# Nanobody design against a Mycoplasmopsis ABM domain-containing protein

Target sequence: MIYAIFRKVKIKLESKSIFEKTVSLWIDEVKKEEYNLSFDGYWVNDNTFIFMERWSTLEKYKKFAKKEEVILQWKSLAKYFSEEIKTYEGNTIC

Starting nanobody binder, numbered sequentially along the chain: QVQLQESGGGLVQAGGSLRLSCAASGNLSSYSLVGWYRQAPGKEREFVAAIAFDGFISYADSVKGRFTISRDNAKNTVYLQMNSLKPEDTAVYYCASSLRRYWGQGTQVTVSS

This is the structural model for those sequences.
């Protein structure tokens, strides 16, 4: 089993460019983490962006997510959101 | 690989000020964030402050209002201005990048009462 996280966000149109650059650097950093299996981000339309993360275990993800730098980065990204983030997460069944 | 080097540490009386510098051999603007950490004798390294690519900043509660982090991309350097220093701020100060994968060698800050 692995731990999967799906996030759906709406991005302020005036912030799209700075958001793309900021989030791209963040995704590149997180992908270097030993227990991160994948991290992808993509547009589904002109203002809706999806994050998809896969971690080896919930416990490894929680330890990562508690780091002050990680919390800072999500707060920084949240400046660009026009609506509350929707997050779905859980262990995979296979 | 980024090489980081801290400077600006020293001995200072309580209430005094110091400015630390973190110079990088690589391009700091290519990283999502850079942070300052400190380690007092017998303790684990603890978070002090960080600055994200877009300039968003966070501080540990113990240093808010006294410390200021900043970045000069032209000089490829991150600074930590430390004001109103207390003996409890005595530690080796480290900068780190890449989610703590790359560390400097540290600079000693000693605050006497």

All structures and outcomes described here were computed, and none was measured in an experiment.

## Design 1: positions 53, 54 and 56

The binder's CDR2 changed from F to V at position 53, D to N at 54 and F to Y at 56. The design ranked better and became the running best. V53 still lay against target L25 but no longer reached K21. N54 gave up the salt bridge to target K79, kept the hydrogen bonds to S76 and Y80, and also bonded to the S76 backbone. Y56 covered target L72, K75, S76 and K79, as phenylalanine had. Binder S32 gained hydrogen bonds to target E29, while binder S98 lost its bond and R101 its salt bridge there. No single substitution could be credited.

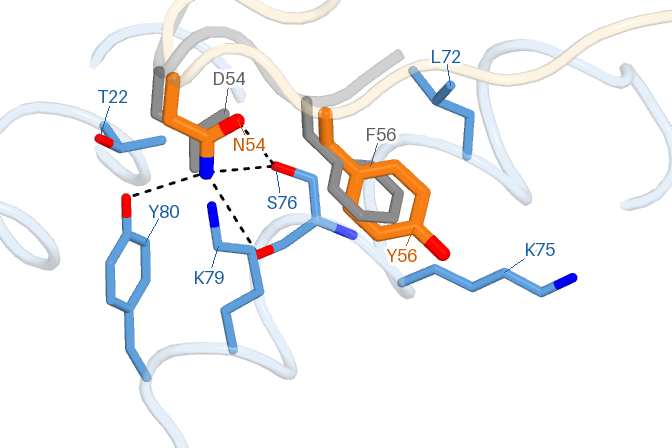
F to Y at 56 and D to N at 54 near target L72, K75, S76, K79 and Y80, with old side chains gray, new ones orange and target residues blue. Each close-up shows one of several predicted models, with close polar atoms joined by dashes; the text counts only contacts that most of the models share.

## Design 2: positions 54 and 100

With N to S at position 54 and R to P at 100, the binder was predicted to bind far more weakly than the running best. The shorter S54 bonded to target S76 and touched K79, but missed Y80. In CDR3, uncharged proline could not replace arginine's salt bridges to target E68 and E69. Binder S32 also lost its bonds to target E29.

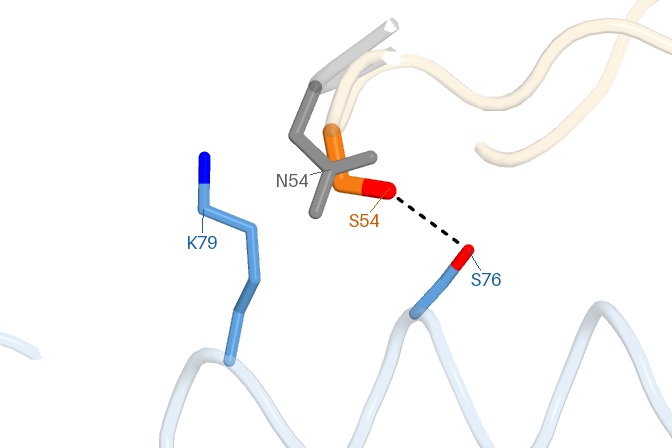
N to S at 54 near target S76 and K79, with the old binder laid onto the new pose.

## Design 3: positions 50, 99 and 101

A to L at position 50, L to V at 99 and R to E at 101 came out far behind in the prediction. The binder could not be placed reliably, so its new contacts were unknown. Previously, L99 had nestled among target W26, E29, V30, E33 and F64, and R101 had paired with target E33. Valine may have been too short, and glutamate may have repelled that acidic patch.

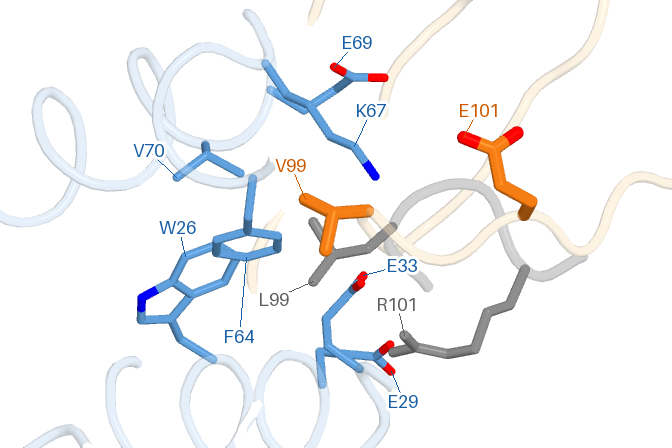
L to V at 99 and R to E at 101, shown with target W26, E29, E33 and F64.

## Design 4: positions 54 and 56

This design took N to F at position 54 and Y to E at 56, and it ranked worse. F54 traded hydrogen bonds with target S76 and Y80 for packing against I18 and T22. E56 formed a salt bridge with target K79 and still touched L72 and S76, but lost K75. The new contacts apparently did not repay the loss of a polar anchor and a broad aromatic ring.

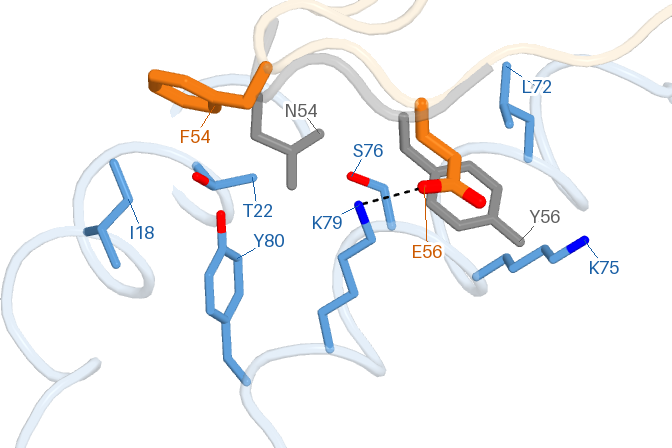
Y to E at 56 and N to F at 54 near target I18, T22, L72, S76 and K79.

## Design 5: positions 29 and 50

S to A at position 29, together with A to P at 50, was expected to hurt. Binder position 29, in CDR1, only grazed target L25 with either residue. P50 pressed more fully against target L72 than alanine had, but binder S32 lost a hydrogen bond to target E29. Proline may also have strained the backbone at the base of CDR2.

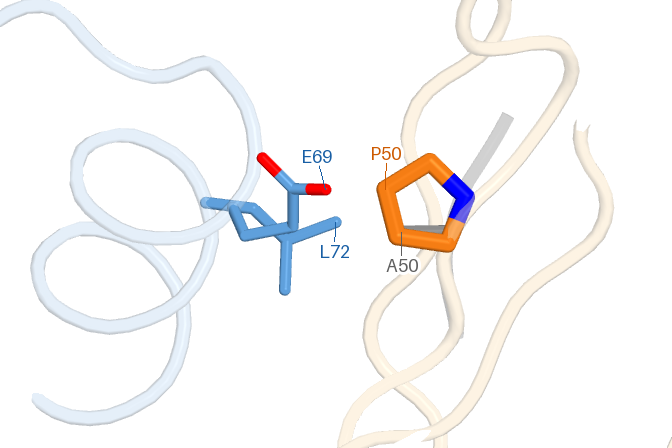
A to P at 50 beside target E69 and L72.

## Design 6: positions 54 and 101

After N to A at position 54 and R to K at 101, the design ranked far worse. No dependable binding arrangement emerged. Alanine had no polar group to offer target S76 and Y80. Lysine kept the positive charge, but may have been unable to bridge target E33 and the E29 backbone as arginine's broader tip had.

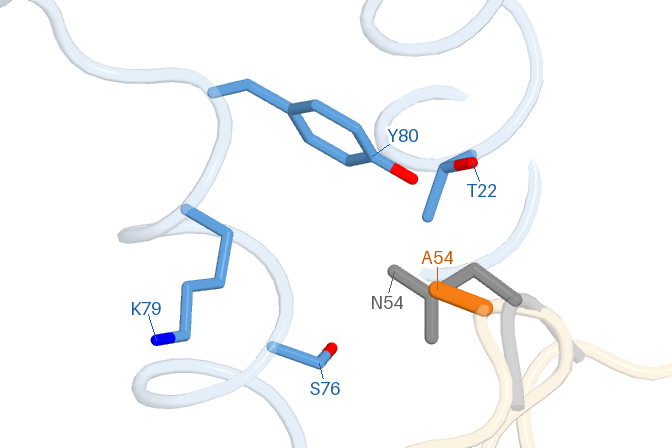
N to A at 54, shown with target S76, K79 and Y80.

## Design 7: positions 32, 33 and 100

The substitutions were S to A at position 32, L to V at 33 and R to G at 100, and the binder was predicted to bind more weakly. A32 kept its packing and its backbone bond to target E29, but lacked the hydroxyl for a side-chain bond. V33 added target L72 and Q73 to its contact with E69. Glycine removed the salt bridges to target E68 and E69, and binder N54 lost a bond to S76. These polar losses probably outweighed the added packing.

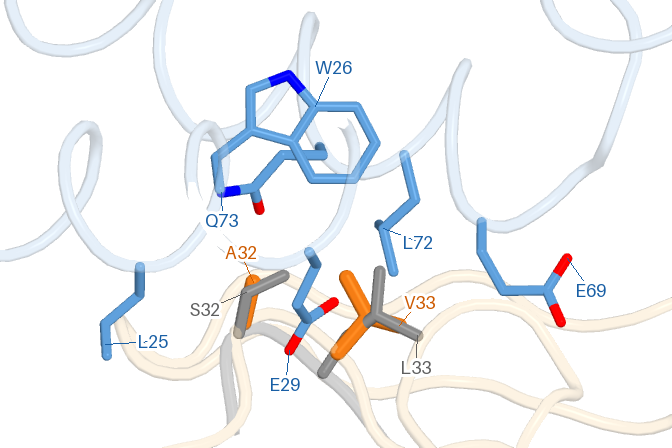
S to A at 32 and L to V at 33 near target L25, W26, E29, E69, L72 and Q73.

## Design 8: positions 52, 56 and 100

A to Q at position 52, Y to N at 56 and R to K at 100 put the design far behind in the prediction. Q52 gained a hydrogen bond to target Q73, and K100 preserved the salt bridges to E68 and E69. N56 bonded to target K79 but no longer covered L72 or K75. Losing the ring was a plausible cause, as was crowding from glutamine in a space that had held alanine.

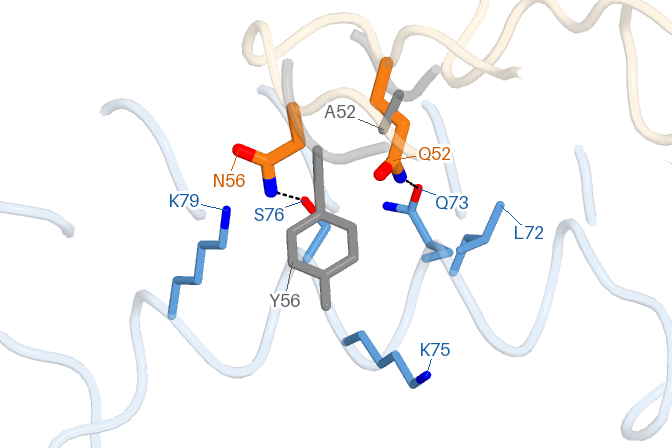
Y to N at 56 and A to Q at 52 near target L72, Q73, K75, S76 and K79.

## Design 9: positions 29 and 99

Changing S to H at position 29 and L to F at 99 was expected to hurt considerably. Binder H29 remained at the fringe, near target L25. F99 stayed in leucine's pocket, reaching target V70 and bonding to K67 through its backbone, but lost E33. Binder S32, N54 and Y56 all shed contacts, suggesting that the larger ring may have unsettled the wider fit.

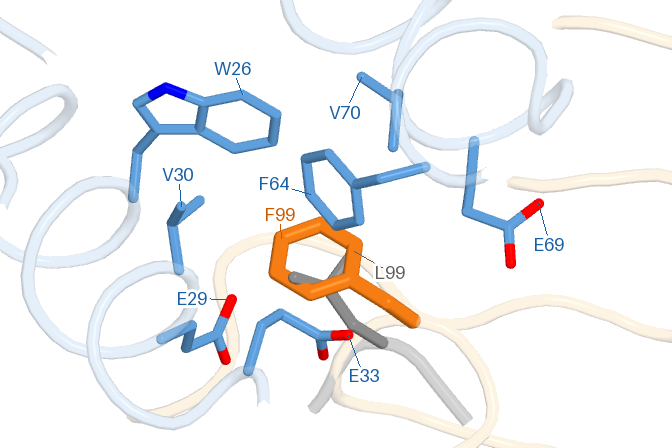
L to F at 99 among target W26, E29, V30, F64 and V70.

## Design 10: positions 54 and 98

With N to D at position 54 and S to D at 98, the design ranked about level with the running best, which was retained. D54 bonded to target S76 and Y80, much like asparagine, and restored the salt bridge to K79. Where serine had made little contact, D98 paired with target K32 but also sat close to the negatively charged E29. Attraction and repulsion may have roughly cancelled.

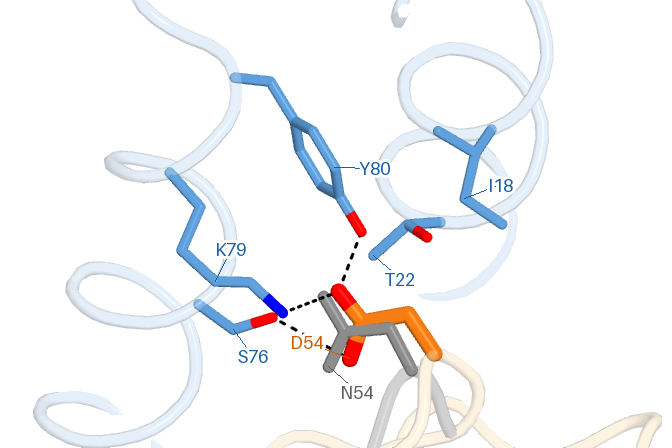
N to D at 54 near target I18, S76, K79 and Y80.

## Design 11: positions 30 and 33

In CDR1, S to N at position 30 and L to I at 33 came out ahead in the prediction, and both were carried forward. Binder N30 only brushed target L25 and E29, as serine had. I33 extended leucine's contact with target E69 to L72 and Q73. Binder S32 exchanged packing on target L25 and W26 for a bond to the W26 backbone, and N54 lost a bond to S76. Isoleucine's wider packing may have helped, although valine had reached the same residues in design 7, which ranked worse.

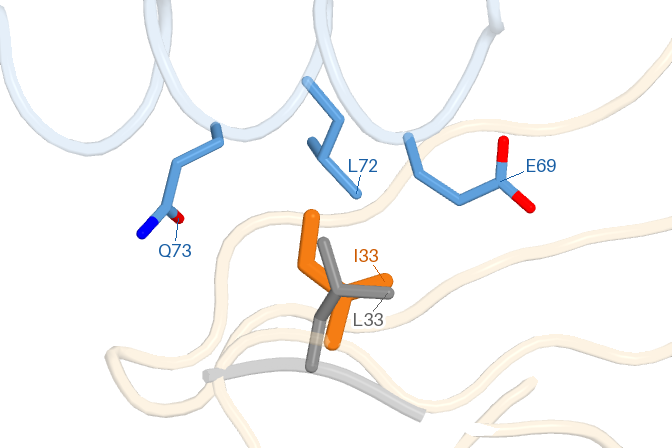
L to I at 33 beside target E69, L72 and Q73.

## Design 12: positions 29 and 50

The binder received S to V at position 29 and A to Y at 50, and was predicted to bind much more weakly. Binder V29 made no lasting contact. Y50 lay against target E69 and L72, while binder I33 lost L72 and S32 lost bonds to target W26 and E29. The bulky ring may have displaced CDR1, despite new bonds from binder S98 and R101 to target E29.

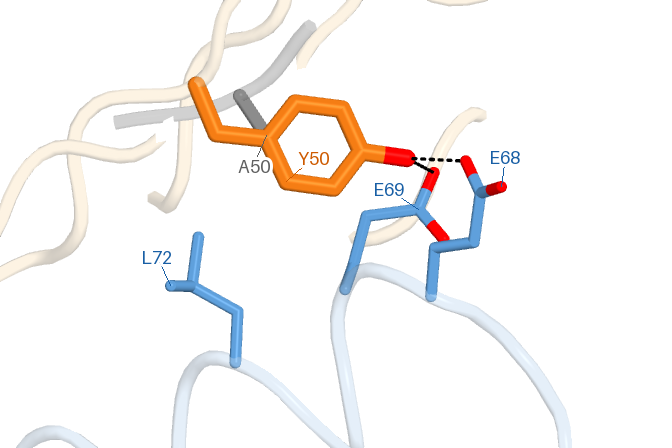
A to Y at 50 beside target E68, E69 and L72.

## Design 13: positions 33 and 54

I to L at position 33 and N to R at 54 ranked far worse. Leucine kept target E69 and Q73 but let go of L72. R54 rested against target I18 and bonded to neither S76 nor Y80, and binder S32 lost bonds to target W26 and E29. Arginine was probably too long for the site, and its charge may have been unwelcome near target K79.

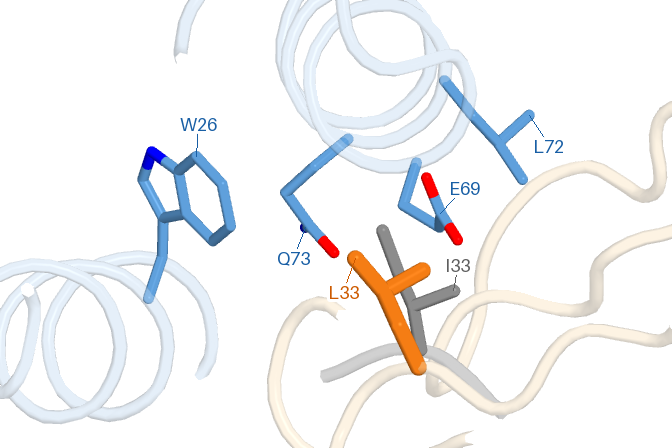
I to L at 33 near target W26, E69, L72 and Q73.

## Design 14: positions 33 and 100

This design combined I to V at position 33 with R to T at 100 and came out behind in the prediction. The smaller V33 held target E69 and L72 but not Q73. T100 merely skimmed target E69 and made no salt bridges. As in design 7, valine arrived together with the loss of R100, so their effects could not be separated.

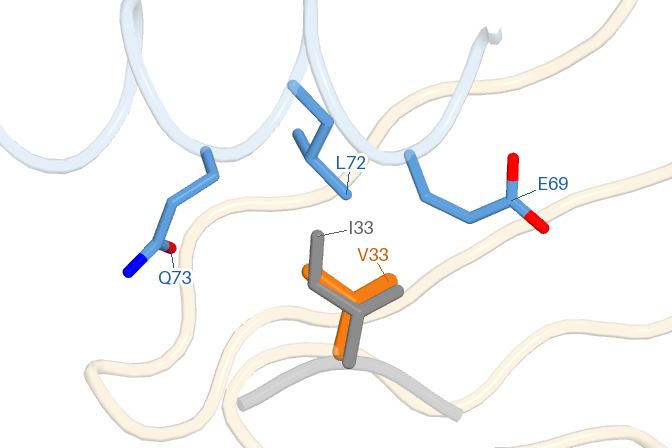
I to V at 33 beside target E69, L72 and Q73.

## Design 15: positions 54, 99 and 100

N to S at position 54, L to I at 99 and R to H at 100 were together expected to hurt badly. S54 again bonded to target S76 without reaching Y80. I99, which branches closer to the backbone than leucine, lost target W26. H100 had no salt bridge to target E68 or E69 and only faint contact with E33. Each loss could have contributed.

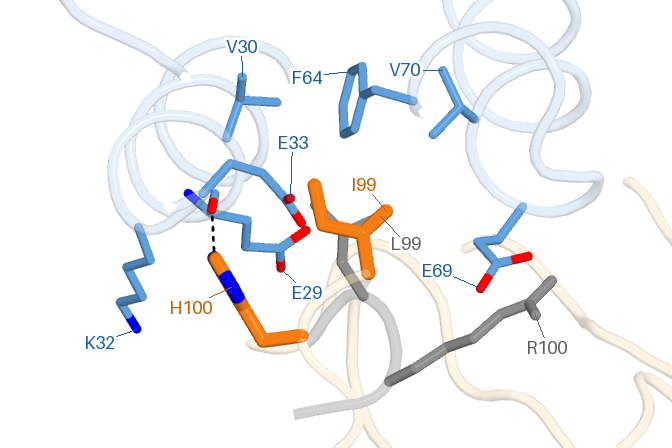
L to I at 99 and R to H at 100 near target E29, V30, E33, F64 and E69.

## Design 16: positions 57 and 58

With I to T at position 57 and S to G at 58, the binder was predicted to bind more tightly and became the running best. T57 stayed at the edge of target L72, and G58 touched it less than serine had, so these local contacts did not explain the gain. Binder S32 recovered its packing on target L25 and W26 and a bond to Q73, while bonds to the target W26 and S76 backbones disappeared. The smaller CDR2 residues may have let the binder settle differently.

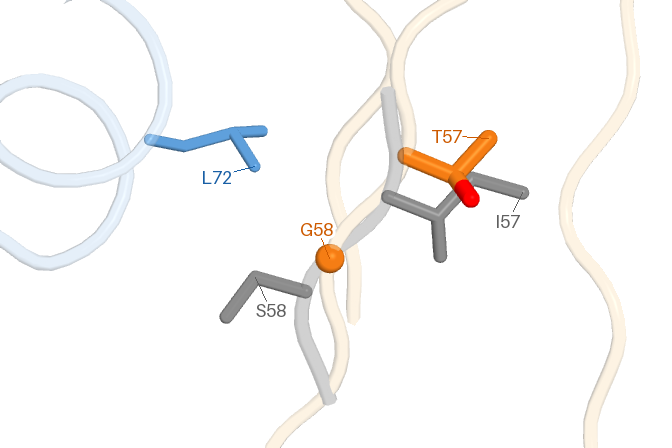
S to G at 58 and I to T at 57 beside target L72.

## Design 17: positions 98 and 101

In CDR3, S to I at position 98 and R to G at 101 ranked far worse. I98 found target K67 and E69, but G101 abandoned arginine's contacts with E29, K32 and E33. Binder R100 now paired with target E29, close to the like-charged K32, and L99 lost target V30 and E33. The loop appeared to have rearranged at the expense of its pocket contacts.

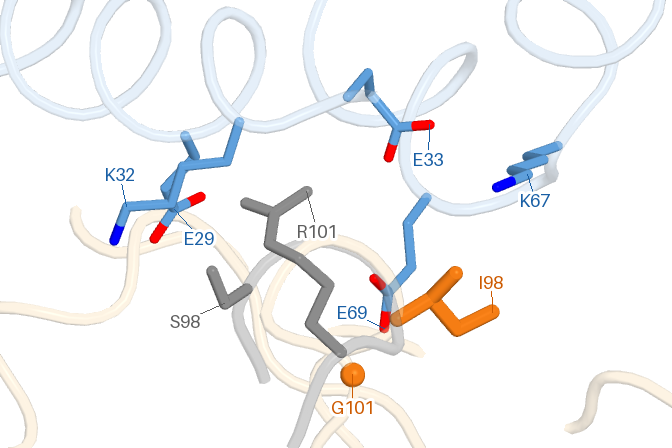
R to G at 101 and S to I at 98, shown with target E29, K32, E33, K67 and E69.

## Design 18: positions 98 and 101

S to E at position 98 and R to Y at 101 came out far behind in the prediction. The binder shifted on the target, with E98 against target L25 and Y101 against L25 and E29. The salt bridge to target E33 was gone, and binder S32 lost its hold on target L25, W26 and the backbone bond to E29. A neutral ring and an added acid seemed poorly suited to this acidic stretch of helix.

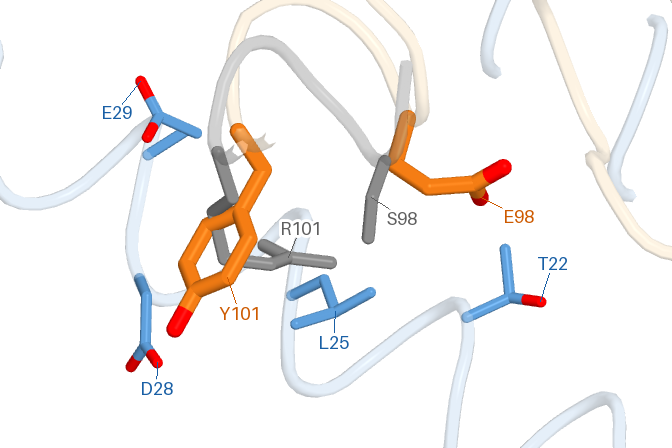
R to Y at 101 and S to E at 98 near target L25 and E29, with the old binder laid onto the new pose.

## The final design and what the target favored

Design 16, which also carried the substitutions from designs 1 and 11, was the best overall. It ranked far better than the start, and its interface was predicted with confidence.

Final sequence: QVQLQESGGGLVQAGGSLRLSCAASGNLSNYSIVGWYRQAPGKEREFVAAIAVNGYTGYADSVKGRFTISRDNAKNTVYLQMNSLKPEDTAVYYCASSLRRYWGQGTQVTVSS

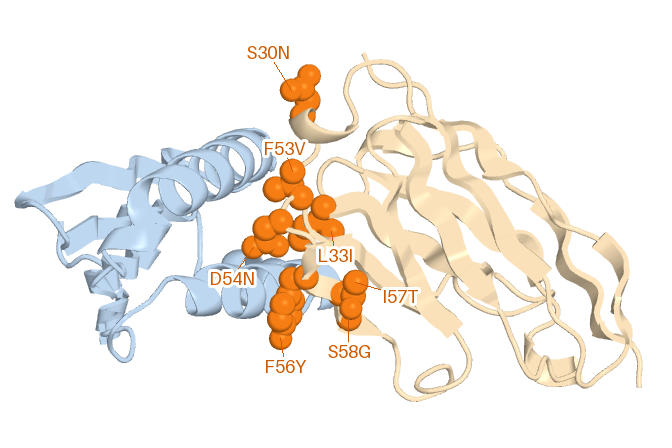
The whole final complex, with the target pale blue, the binder pale orange and side chains that differ from the start as orange spheres.

Because substitutions always came in groups, the preferences at individual positions were inferences. In CDR3, the predictions favored leucine at 99, in the pocket lined by target W26, V30 and F64. They favored arginine on either side of the acidic surface, with binder R100 at target E68 and E69, and R101 at target E33 and the E29 backbone.

In CDR2, they favored asparagine or aspartate at 54, bonding to both target S76 and Y80, and an aromatic ring at 56 across target L72, K75, S76 and K79. Small residues suited 57 and 58. In CDR1, they favored serine at 32, against target L25, W26, E29 and Q73, and isoleucine at 33, although its only clear final contact was target E69. Framework Y37 and F47, never varied, met target E69 and E68.

The predictions disfavored designs that enlarged the alanines at 50 or 52, reshaped L99, replaced either arginine, removed the ring at 56, or gave position 54 a side chain unable to bond to both target S76 and Y80.